User: The target is an RxLR effector protein from Phytophthora: MWAKNTHVVKSLVDTRKVAKAKKLYTQGASYHAFLKANISPEQLYRALDLERDMRNAMKFDGNWASLHNNPRFMIWRKYDTIWTGVQNKKMGVV
The starting binder is a nanobody, numbered sequentially along its chain: QVQLVESGGGLVQPGRSLRLSCAASGYTFSFSFAAWYRQAPGKQRELVASIDSDGSPNYADSVKGRFTISRDNGKNTVYLQMNSLKPEDTAVYYCNVYPKDYWGQGTQVTVSS

In silico complex, binder last:
């Protein structure tokens, strides 16, 4: 069970989806385009290289506040909200 | 439904140790950073320790050498080992995961004679 959720998924992140997300982002695509391509929030997070921004915020500021001024992070955060809402409707979670 | 639940707090004498746990349910945070914050009465909340997705830690100067943050992604749990506790460490300790920005309810740590 745990191997399916953590170790296997981490080592097998779908790099094609990450590349697609990066291409859609550089093209200025709408959130609908990301949904249509079935891009997960993790795939977009990786496509936008947000881990680097997270490390920098912690290293230089010691908190996450500067991420709220980062346009790439705010796009991700909005998409995560939209995507989660769509997934909840599919599973009947209100 | 996502929940973060902190545990392991309590009342201890100076110089003793406590181990805090933060267990996540309904959320797999393998790409998230995790952090422990604390807030003492009348003070602003402050970062104590953070740990990135690869397990690399970061610490506030006031706790370096005494506190250790760790994570077990298989259990969706983050830990804070607190050694050599001082009265100044008295606070409510909160677990946070980011970028999704989930918080626990907090666990009280009181260090007093």
């Amino acid at each position: 069970m745990w191997a399916k959720n953590t170790h296997v998924v981490k080592s097998l992140v779908d790099t094609r989806k990450v590349a697609k997300a990066k291409k859609l982002y550089t093209q200025g695509a709408s959130y609908h385009a990301f949904l249509k391509a079935n891009i997960s929030p993790e795939q977009l997070y990786r496509a936008l290289d947000l881990e680097r921004d997270m490390r920098n915020a912690m290293k230089f500021d010691g908190n996450w506040a500067s991420l709220h001024n980062n346009p790439r992070f705010m796009i991700w955060r909005k998409y995560d909200t939209i995507w989660t809402g769509v997934q909840n409707k599919k599973m009947g979670v209100v | 439904q996502v929940q973060l639940v902190e545990s392991g707090g309590g009342l201890v004498q100076p110089g003793r140790s406590l181990r805090l746990s933060c267990a996540a349910s309904g959320y797999t945070f393998s790409f998230s950073f995790a952090a422990w914050y604390r807030q003492a009465p009348g003070k602003q909340r402050e970062l104590v320790a953070s740990i990135d997705s690869d397990g690399s830690p970061n610490y506030a100067d006031s706790v370096k050498g005494r506190f250790t943050i760790s994570r077990d992604n298989g259990k969706n749990t983050v830990y804070l080992q607190m050694n050599s506790l001082k009265p100044e460490d008295t606070a409510v300790y909160y677990c946070n995961v980011y970028p999704k920005d989930y918080w626990g309810q907090g666990t009280q740590v009181t260090v007093s004679s």
Where do they meet?

Advisor: At a mostly helical site. Binder F31 and F33 in CDR1, with Y98 and P99 in CDR3, cover a hydrophobic patch formed by target Y45, M54, W64, F73 and W76. CDR2 meets target E51, R55 and M58, while binder K100 pairs with target D80. All structures and outcomes here are computed predictions, untested by experiment.

User: After P99T, does the binder bind more or less avidly?

Advisor: Far less avidly, the prediction suggests. The proline rests against target Y45, M54, F73 and W76, whereas the threonine mutant cannot be placed reliably. The ring probably both fills this patch and shapes CDR3. The starting design remains the running best.

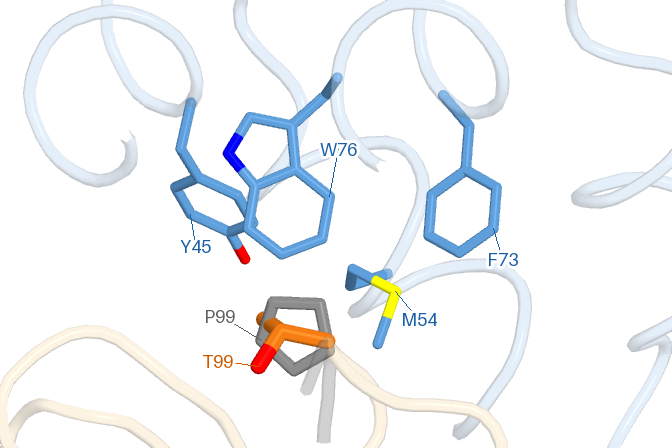
P99T beside target Y45, M54, F73 and W76, with the old side chain gray, the new one orange and target residues blue. Here and below, any dashes link polar atoms that lie close in one sampled model; the text goes by what most predictions agree on, which may be fewer bonds.

User: Is the S50Q mutant predicted to bind more strongly?

Advisor: Yes, it is, and it becomes the running best. Both side chains touch target M58 from CDR2, and the longer glutamine may cover it better. Elsewhere, binder K100 gains packing against target D80, but binder N96 loses its hydrogen bond to target W64, so the contacts offer no clear explanation.

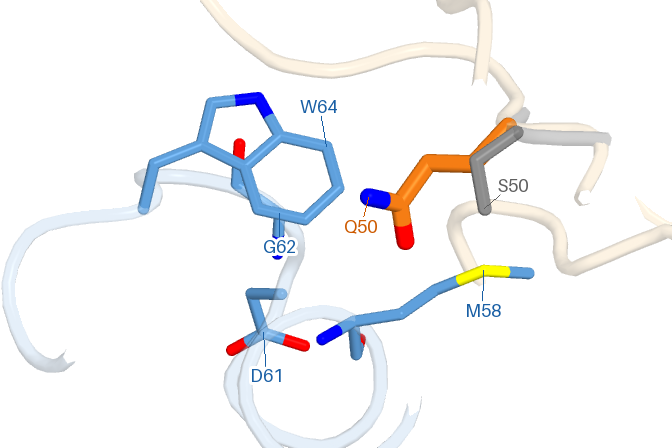
S50Q near target M58, G62 and W64.

User: Does F33H+K100R raise, lower or preserve binding?

Advisor: It raises predicted binding, and both substitutions carry forward. Histidine keeps phenylalanine's contacts with target E51, M54 and W64, gives up R55 and M58, and adds a hydrogen bond to E51. A small polar ring may suit this border between charged and hydrophobic surface. Arginine retains the salt bridge to target D80. Binder S30 also gains a hydrogen bond to target E42, and binder Q50 reaches target W64. Neither substitution can be credited alone.

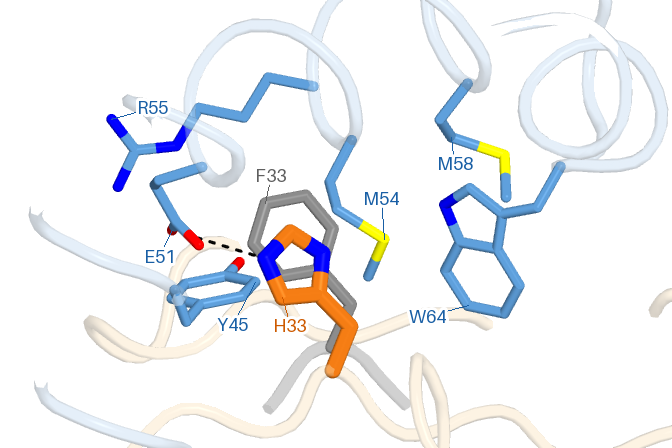
F33H among target E51, M54, R55 and W64.

User: Is binding more or less avid after H33Y+R100K?

Advisor: Much less avid, as modelled. Tyrosine still hydrogen-bonds to target E51 and also reaches R55 and M58, while lysine keeps the bridge to target D80. However, the binder shifts and its Q50 leaves target W64. The bigger ring may be responsible, though the paired change leaves that uncertain.

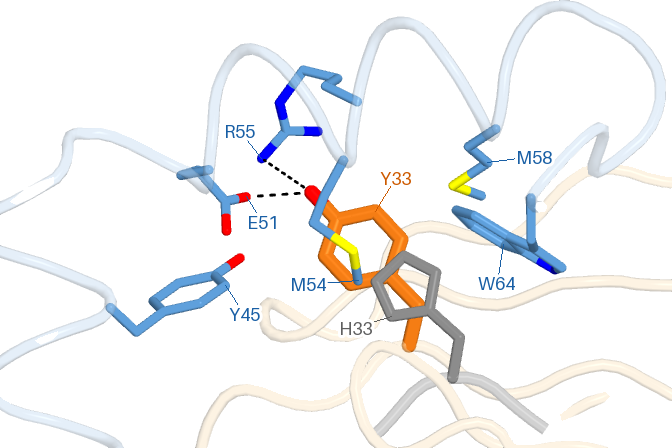
H33Y among target E51, M54, R55, M58 and W64.

User: Is N58T+Y98W expected to bind more strongly?

Advisor: No, it is expected to bind more weakly. Binder N58 only grazes target M58, and threonine makes no lasting contact. Tryptophan keeps tyrosine's packing against target M54, W64, L67 and F73 but loses the hydrogen bond to H68. Binder Q50 again leaves target W64, perhaps because the bulkier ring fits less neatly.

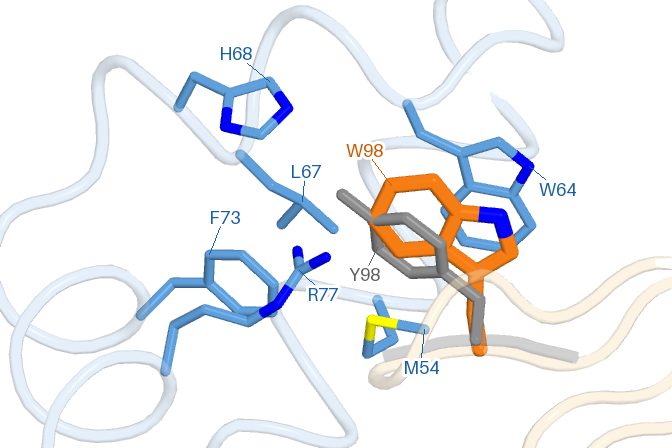
Y98W beside target M54, W64, L67, H68 and F73.

User: What does N58G do to binding?

Advisor: It sharply lowers predicted binding. Glycine loses the faint touch on target M58, and binder Q50 slips off target W64. Those changes hardly explain so large a drop; glycine's flexibility may loosen the backbone supporting CDR2.

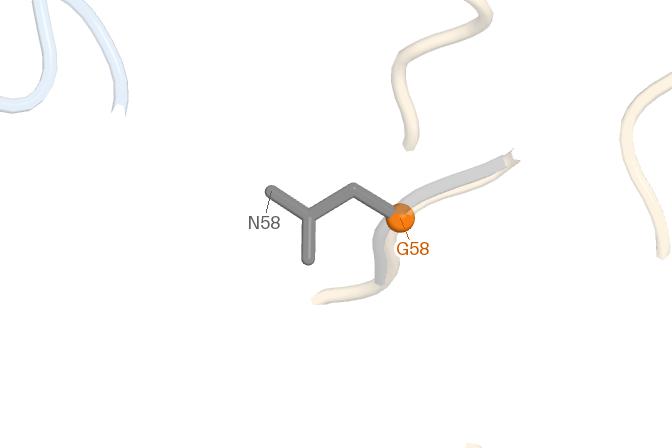
N58G, with the old binder laid onto the new pose and no target residue close enough to draw.

User: After S30Q+D52S, is binding more or less avid?

Advisor: Far less avid in the prediction, with no dependable pose. In the running best, binder S30 hydrogen-bonds to target E42 and binder D52 forms a salt bridge with target R55. Disturbing either polar anchor could account for the loss.

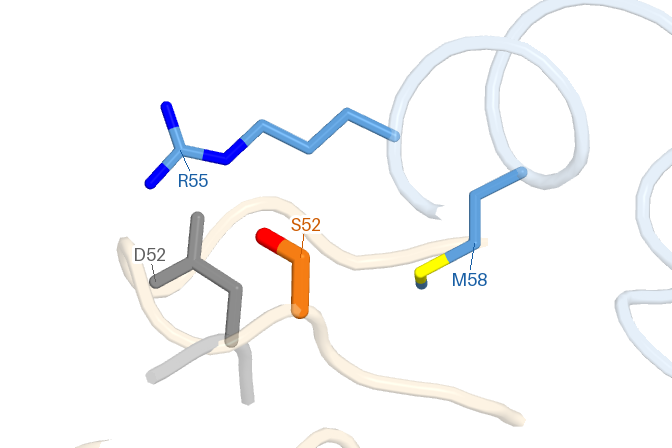
D52S near target R55 and M58.

User: Is S30Q alone predicted to bind more strongly?

Advisor: No, far more weakly, so this substitution suffices for a large predicted loss. Glutamine merely brushes target E42 where serine makes a hydrogen bond, and binder R100 loses its packing against target D80. The longer side chain seems poorly matched to the spacing in this pose.

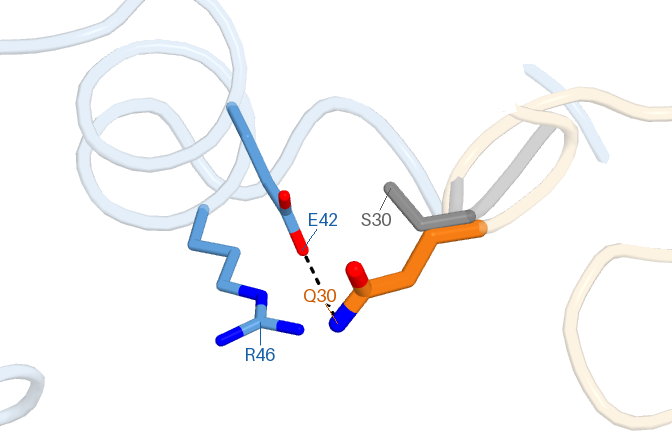
S30Q near target E42 and R46.

User: Does Y98L raise, lower or preserve binding?

Advisor: It greatly lowers computed binding. Leucine holds on to target M54 and W64 but loses L67, F73 and the hydrogen bond to H68. The binder shifts, and its H33 and Q50 both leave target W64. Leucine is hydrophobic, but probably too short to span this patch.

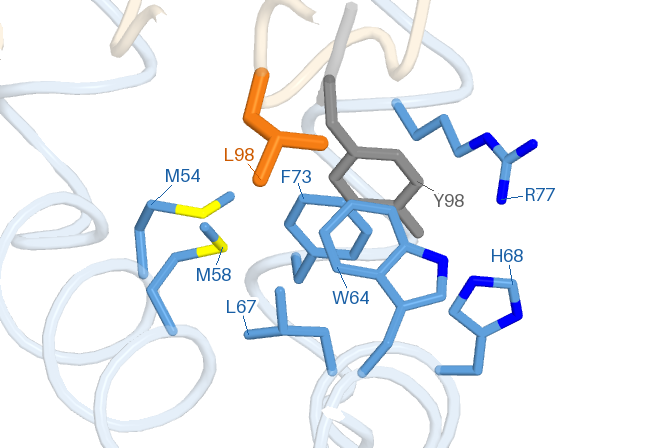
Y98L beside target M54, W64, L67, H68 and F73.

User: With S30E+Y98L, does it bind more or less avidly?

Advisor: Much less avidly than the running best, by prediction. Leucine again reaches only target M54 and W64 in a shifted pose. Glutamate loses serine's hydrogen bond to target E42 and finds no stable partner, possibly because the two acids repel.

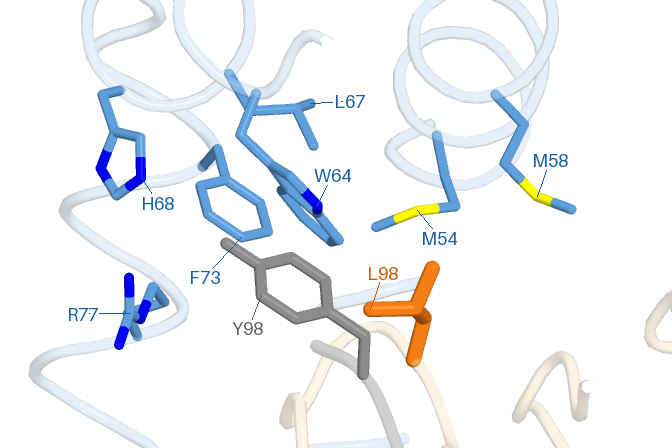
Y98L in the double mutant, near target M54, W64 and F73.

User: Is Y98I+P99S predicted to bind more strongly?

Advisor: No, predicted binding is far weaker, and the binder docks differently. Isoleucine leaves target M54, W64, L67 and H68, lying against F73 and W76 with a backbone hydrogen bond to R77. Serine keeps only target W76 of proline's partners and hydrogen-bonds to D80. The new polar bonds apparently cannot replace the lost hydrophobic cover.

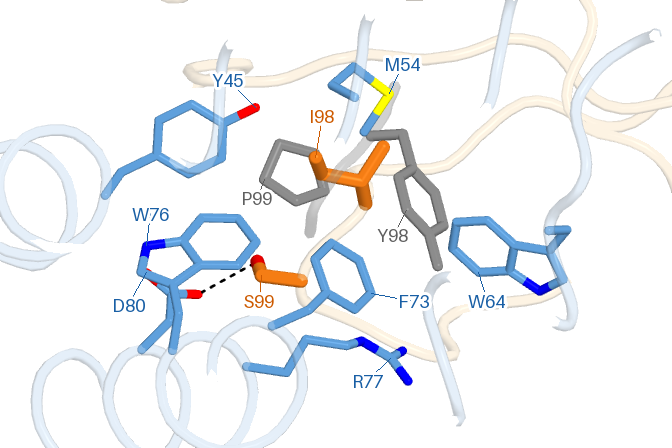
Y98I+P99S near target F73, W76, R77 and D80.

User: How does S53Q+D54G affect binding?

Advisor: It lowers modelled binding. Glutamine lies against target E51 and makes a backbone hydrogen bond in place of serine's bond. Glycine gives up the salt bridge to target R55, and binder Q50 loses target W64. The missing charge pair is a plausible cause, though it is not isolated.

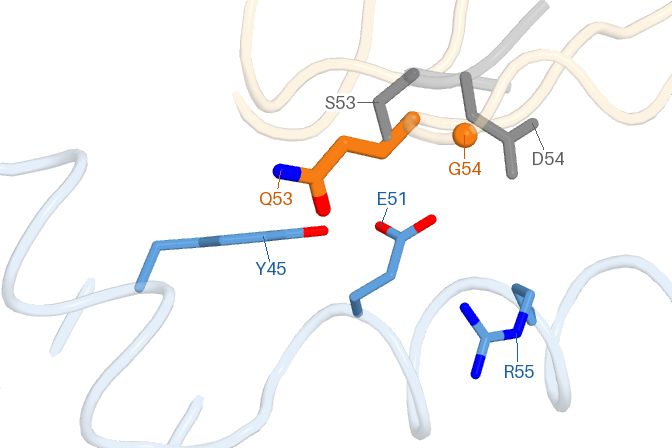
S53Q+D54G near target Y45, E51 and R55.

User: After T28I+Y98M, is binding more or less avid?

Advisor: More avid, the prediction suggests, and both substitutions join the running best. Binder position 28 has no persistent contact before or after. Methionine loses target L67 and H68 but keeps M54, W64 and, unlike leucine, F73, perhaps because its unbranched chain reaches farther. The pose shifts, bringing binder F29 onto target P41 and W76 and binder D52 against target R55, while binder S30 loses its bond to target E42. Either substitution may contribute.

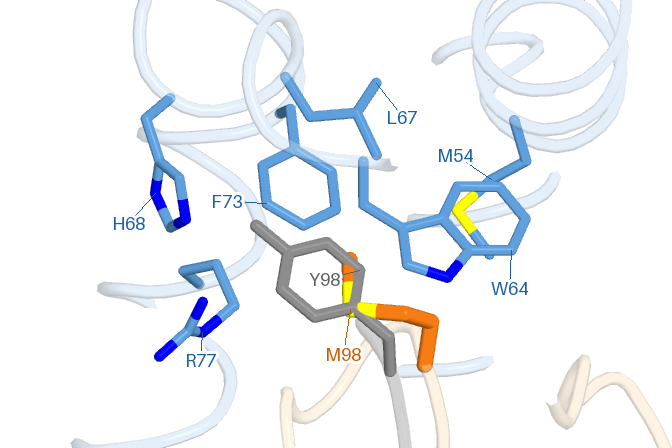
Y98M beside target M54, W64, L67, H68 and F73.

User: Is D54L+N96G expected to bind more strongly?

Advisor: No, much weaker binding is expected. Binder D54 now bridges to both target K10 and R55, and uncharged leucine holds neither. Glycine removes the hydrogen bond from binder N96 to target W64, which binder H33 also leaves as the pose moves. Both polar losses could matter.

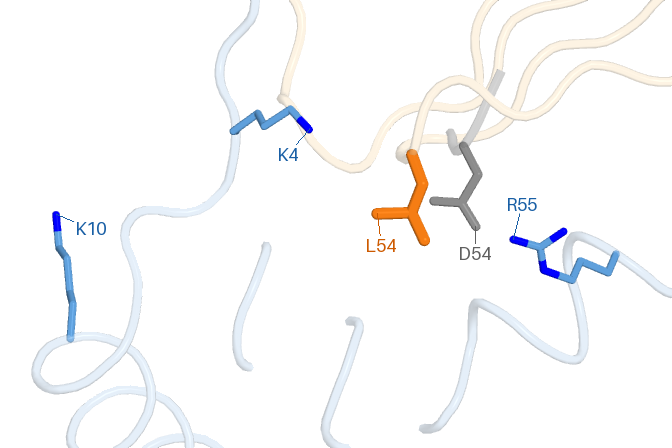
D54L near target K4, K10 and R55.

User: Does F31H+S53Q raise, lower or preserve binding?

Advisor: It lowers predicted binding. Phenylalanine covers target E42, Y45 and W76, whereas histidine touches Y45 and R46. Glutamine maintains a hydrogen bond to target E51. Binder M98 loses target F73 and binder P99 loses target M54, suggesting a looser hydrophobic centre.

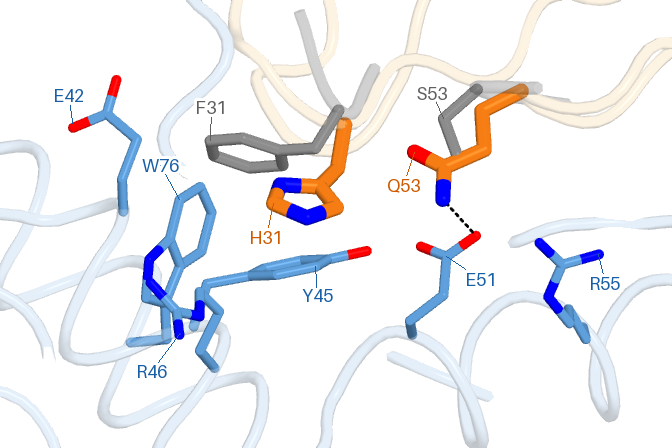
F31H+S53Q near target E42, Y45, R46, E51 and W76.

User: After F31R, does it bind more or less avidly?

Advisor: Less avidly, as computed. Arginine abandons phenylalanine's partners for a salt bridge with target E51, which also puts it near the like charge of target R55. The binder shifts, and its P99 loses target M54. The charge pair seems a poor trade for aromatic packing.

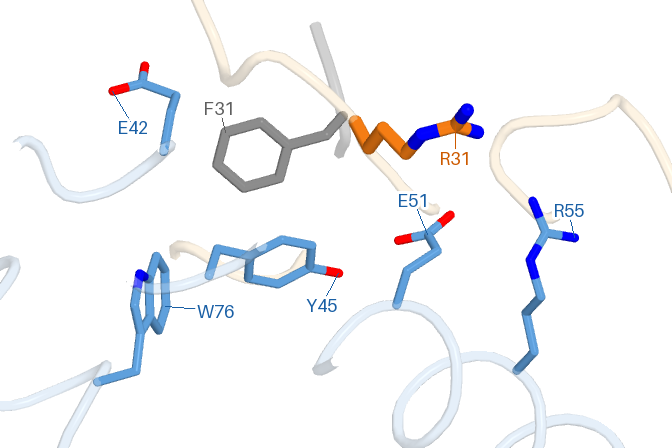
F31R near target Y45, E51, R55 and W76.

User: Is P99G predicted to bind more strongly?

Advisor: No, the prediction is weaker binding, in a different pose. Proline's contacts with target Y45, M54, F73 and W76 vanish, and glycine only skims target S40 and W83. As with threonine, losing the ring probably costs both packing and loop rigidity.

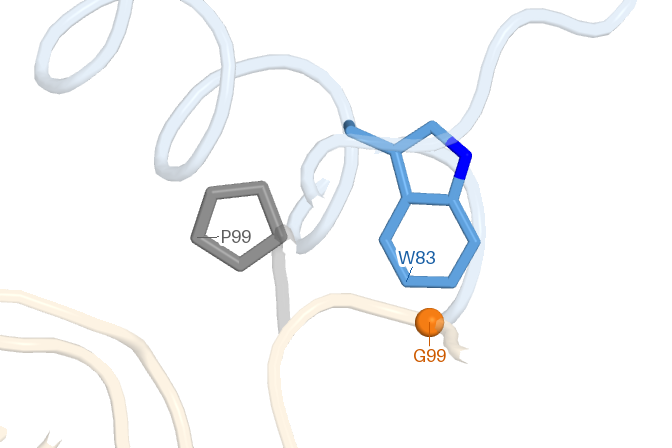
P99G near target W83, with the old binder laid onto the new pose.

User: What does S53Y+D101E do to binding?

Advisor: It lowers predicted binding substantially. Tyrosine leans on target E51 without serine's hydrogen bond. Glutamate gains a hydrogen bond to target H68 and a salt bridge to R77, both of which aspartate only grazes. But the pose shifts, parting binder D54 from target R55 and binder H33 from target W64, and these losses appear to outweigh the gains.

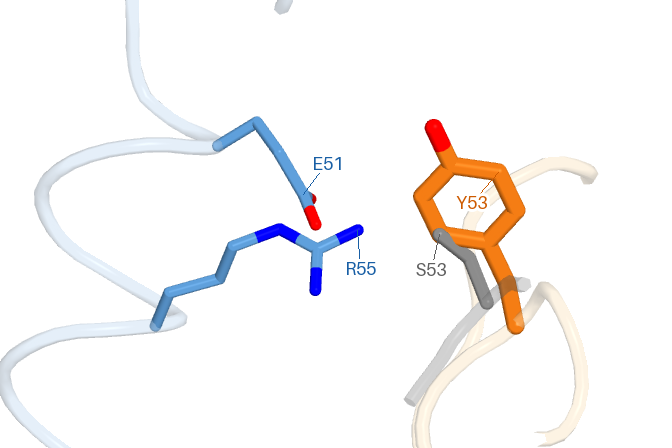
S53Y near target E51 and R55.

User: Which design is best overall?

Advisor: The one carrying T28I+F33H+S50Q+Y98M+K100R: QVQLVESGGGLVQPGRSLRLSCAASGYIFSFSHAAWYRQAPGKQRELVAQIDSDGSPNYADSVKGRFTISRDNGKNTVYLQMNSLKPEDTAVYYCNVMPRDYWGQGTQVTVSS
It is predicted to bind far better than the start, with moderate confidence in the modelled interface.

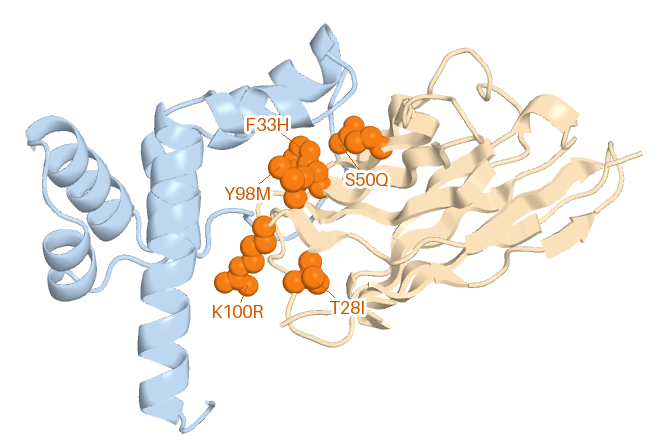
The whole final complex, with the target pale blue, the binder pale orange and side chains that differ from the start as orange spheres.

User: What does this target want from a binder?

Advisor: The predictions favor a well-covered hydrophobic centre. That means aromatic binder F29 and F31 against target W76, proline at 99, and a side chain at 98 long enough to span target M54, W64 and F73, as methionine does. Binder H33 and Q50 flank target W64, with the histidine also bonding to target E51.

Around the rim, they favor matched polar partners: binder S53 with target E51, binder D52 and D54 with target R55, binder N96 with target W64, and a positive residue at 100 with target D80. I28, H33, M98 and R100 enter the binder in pairs, so their individual value is uncertain.

They disfavor replacing binder P99, leucine at 98, arginine at 31, glycine at 58 and, in the pose tested, glutamine at 30. Paired mutants that enlarge binder S53 or remove the CDR2 acids also fare worse. A new salt bridge does not appear to help when it comes at the cost of central packing.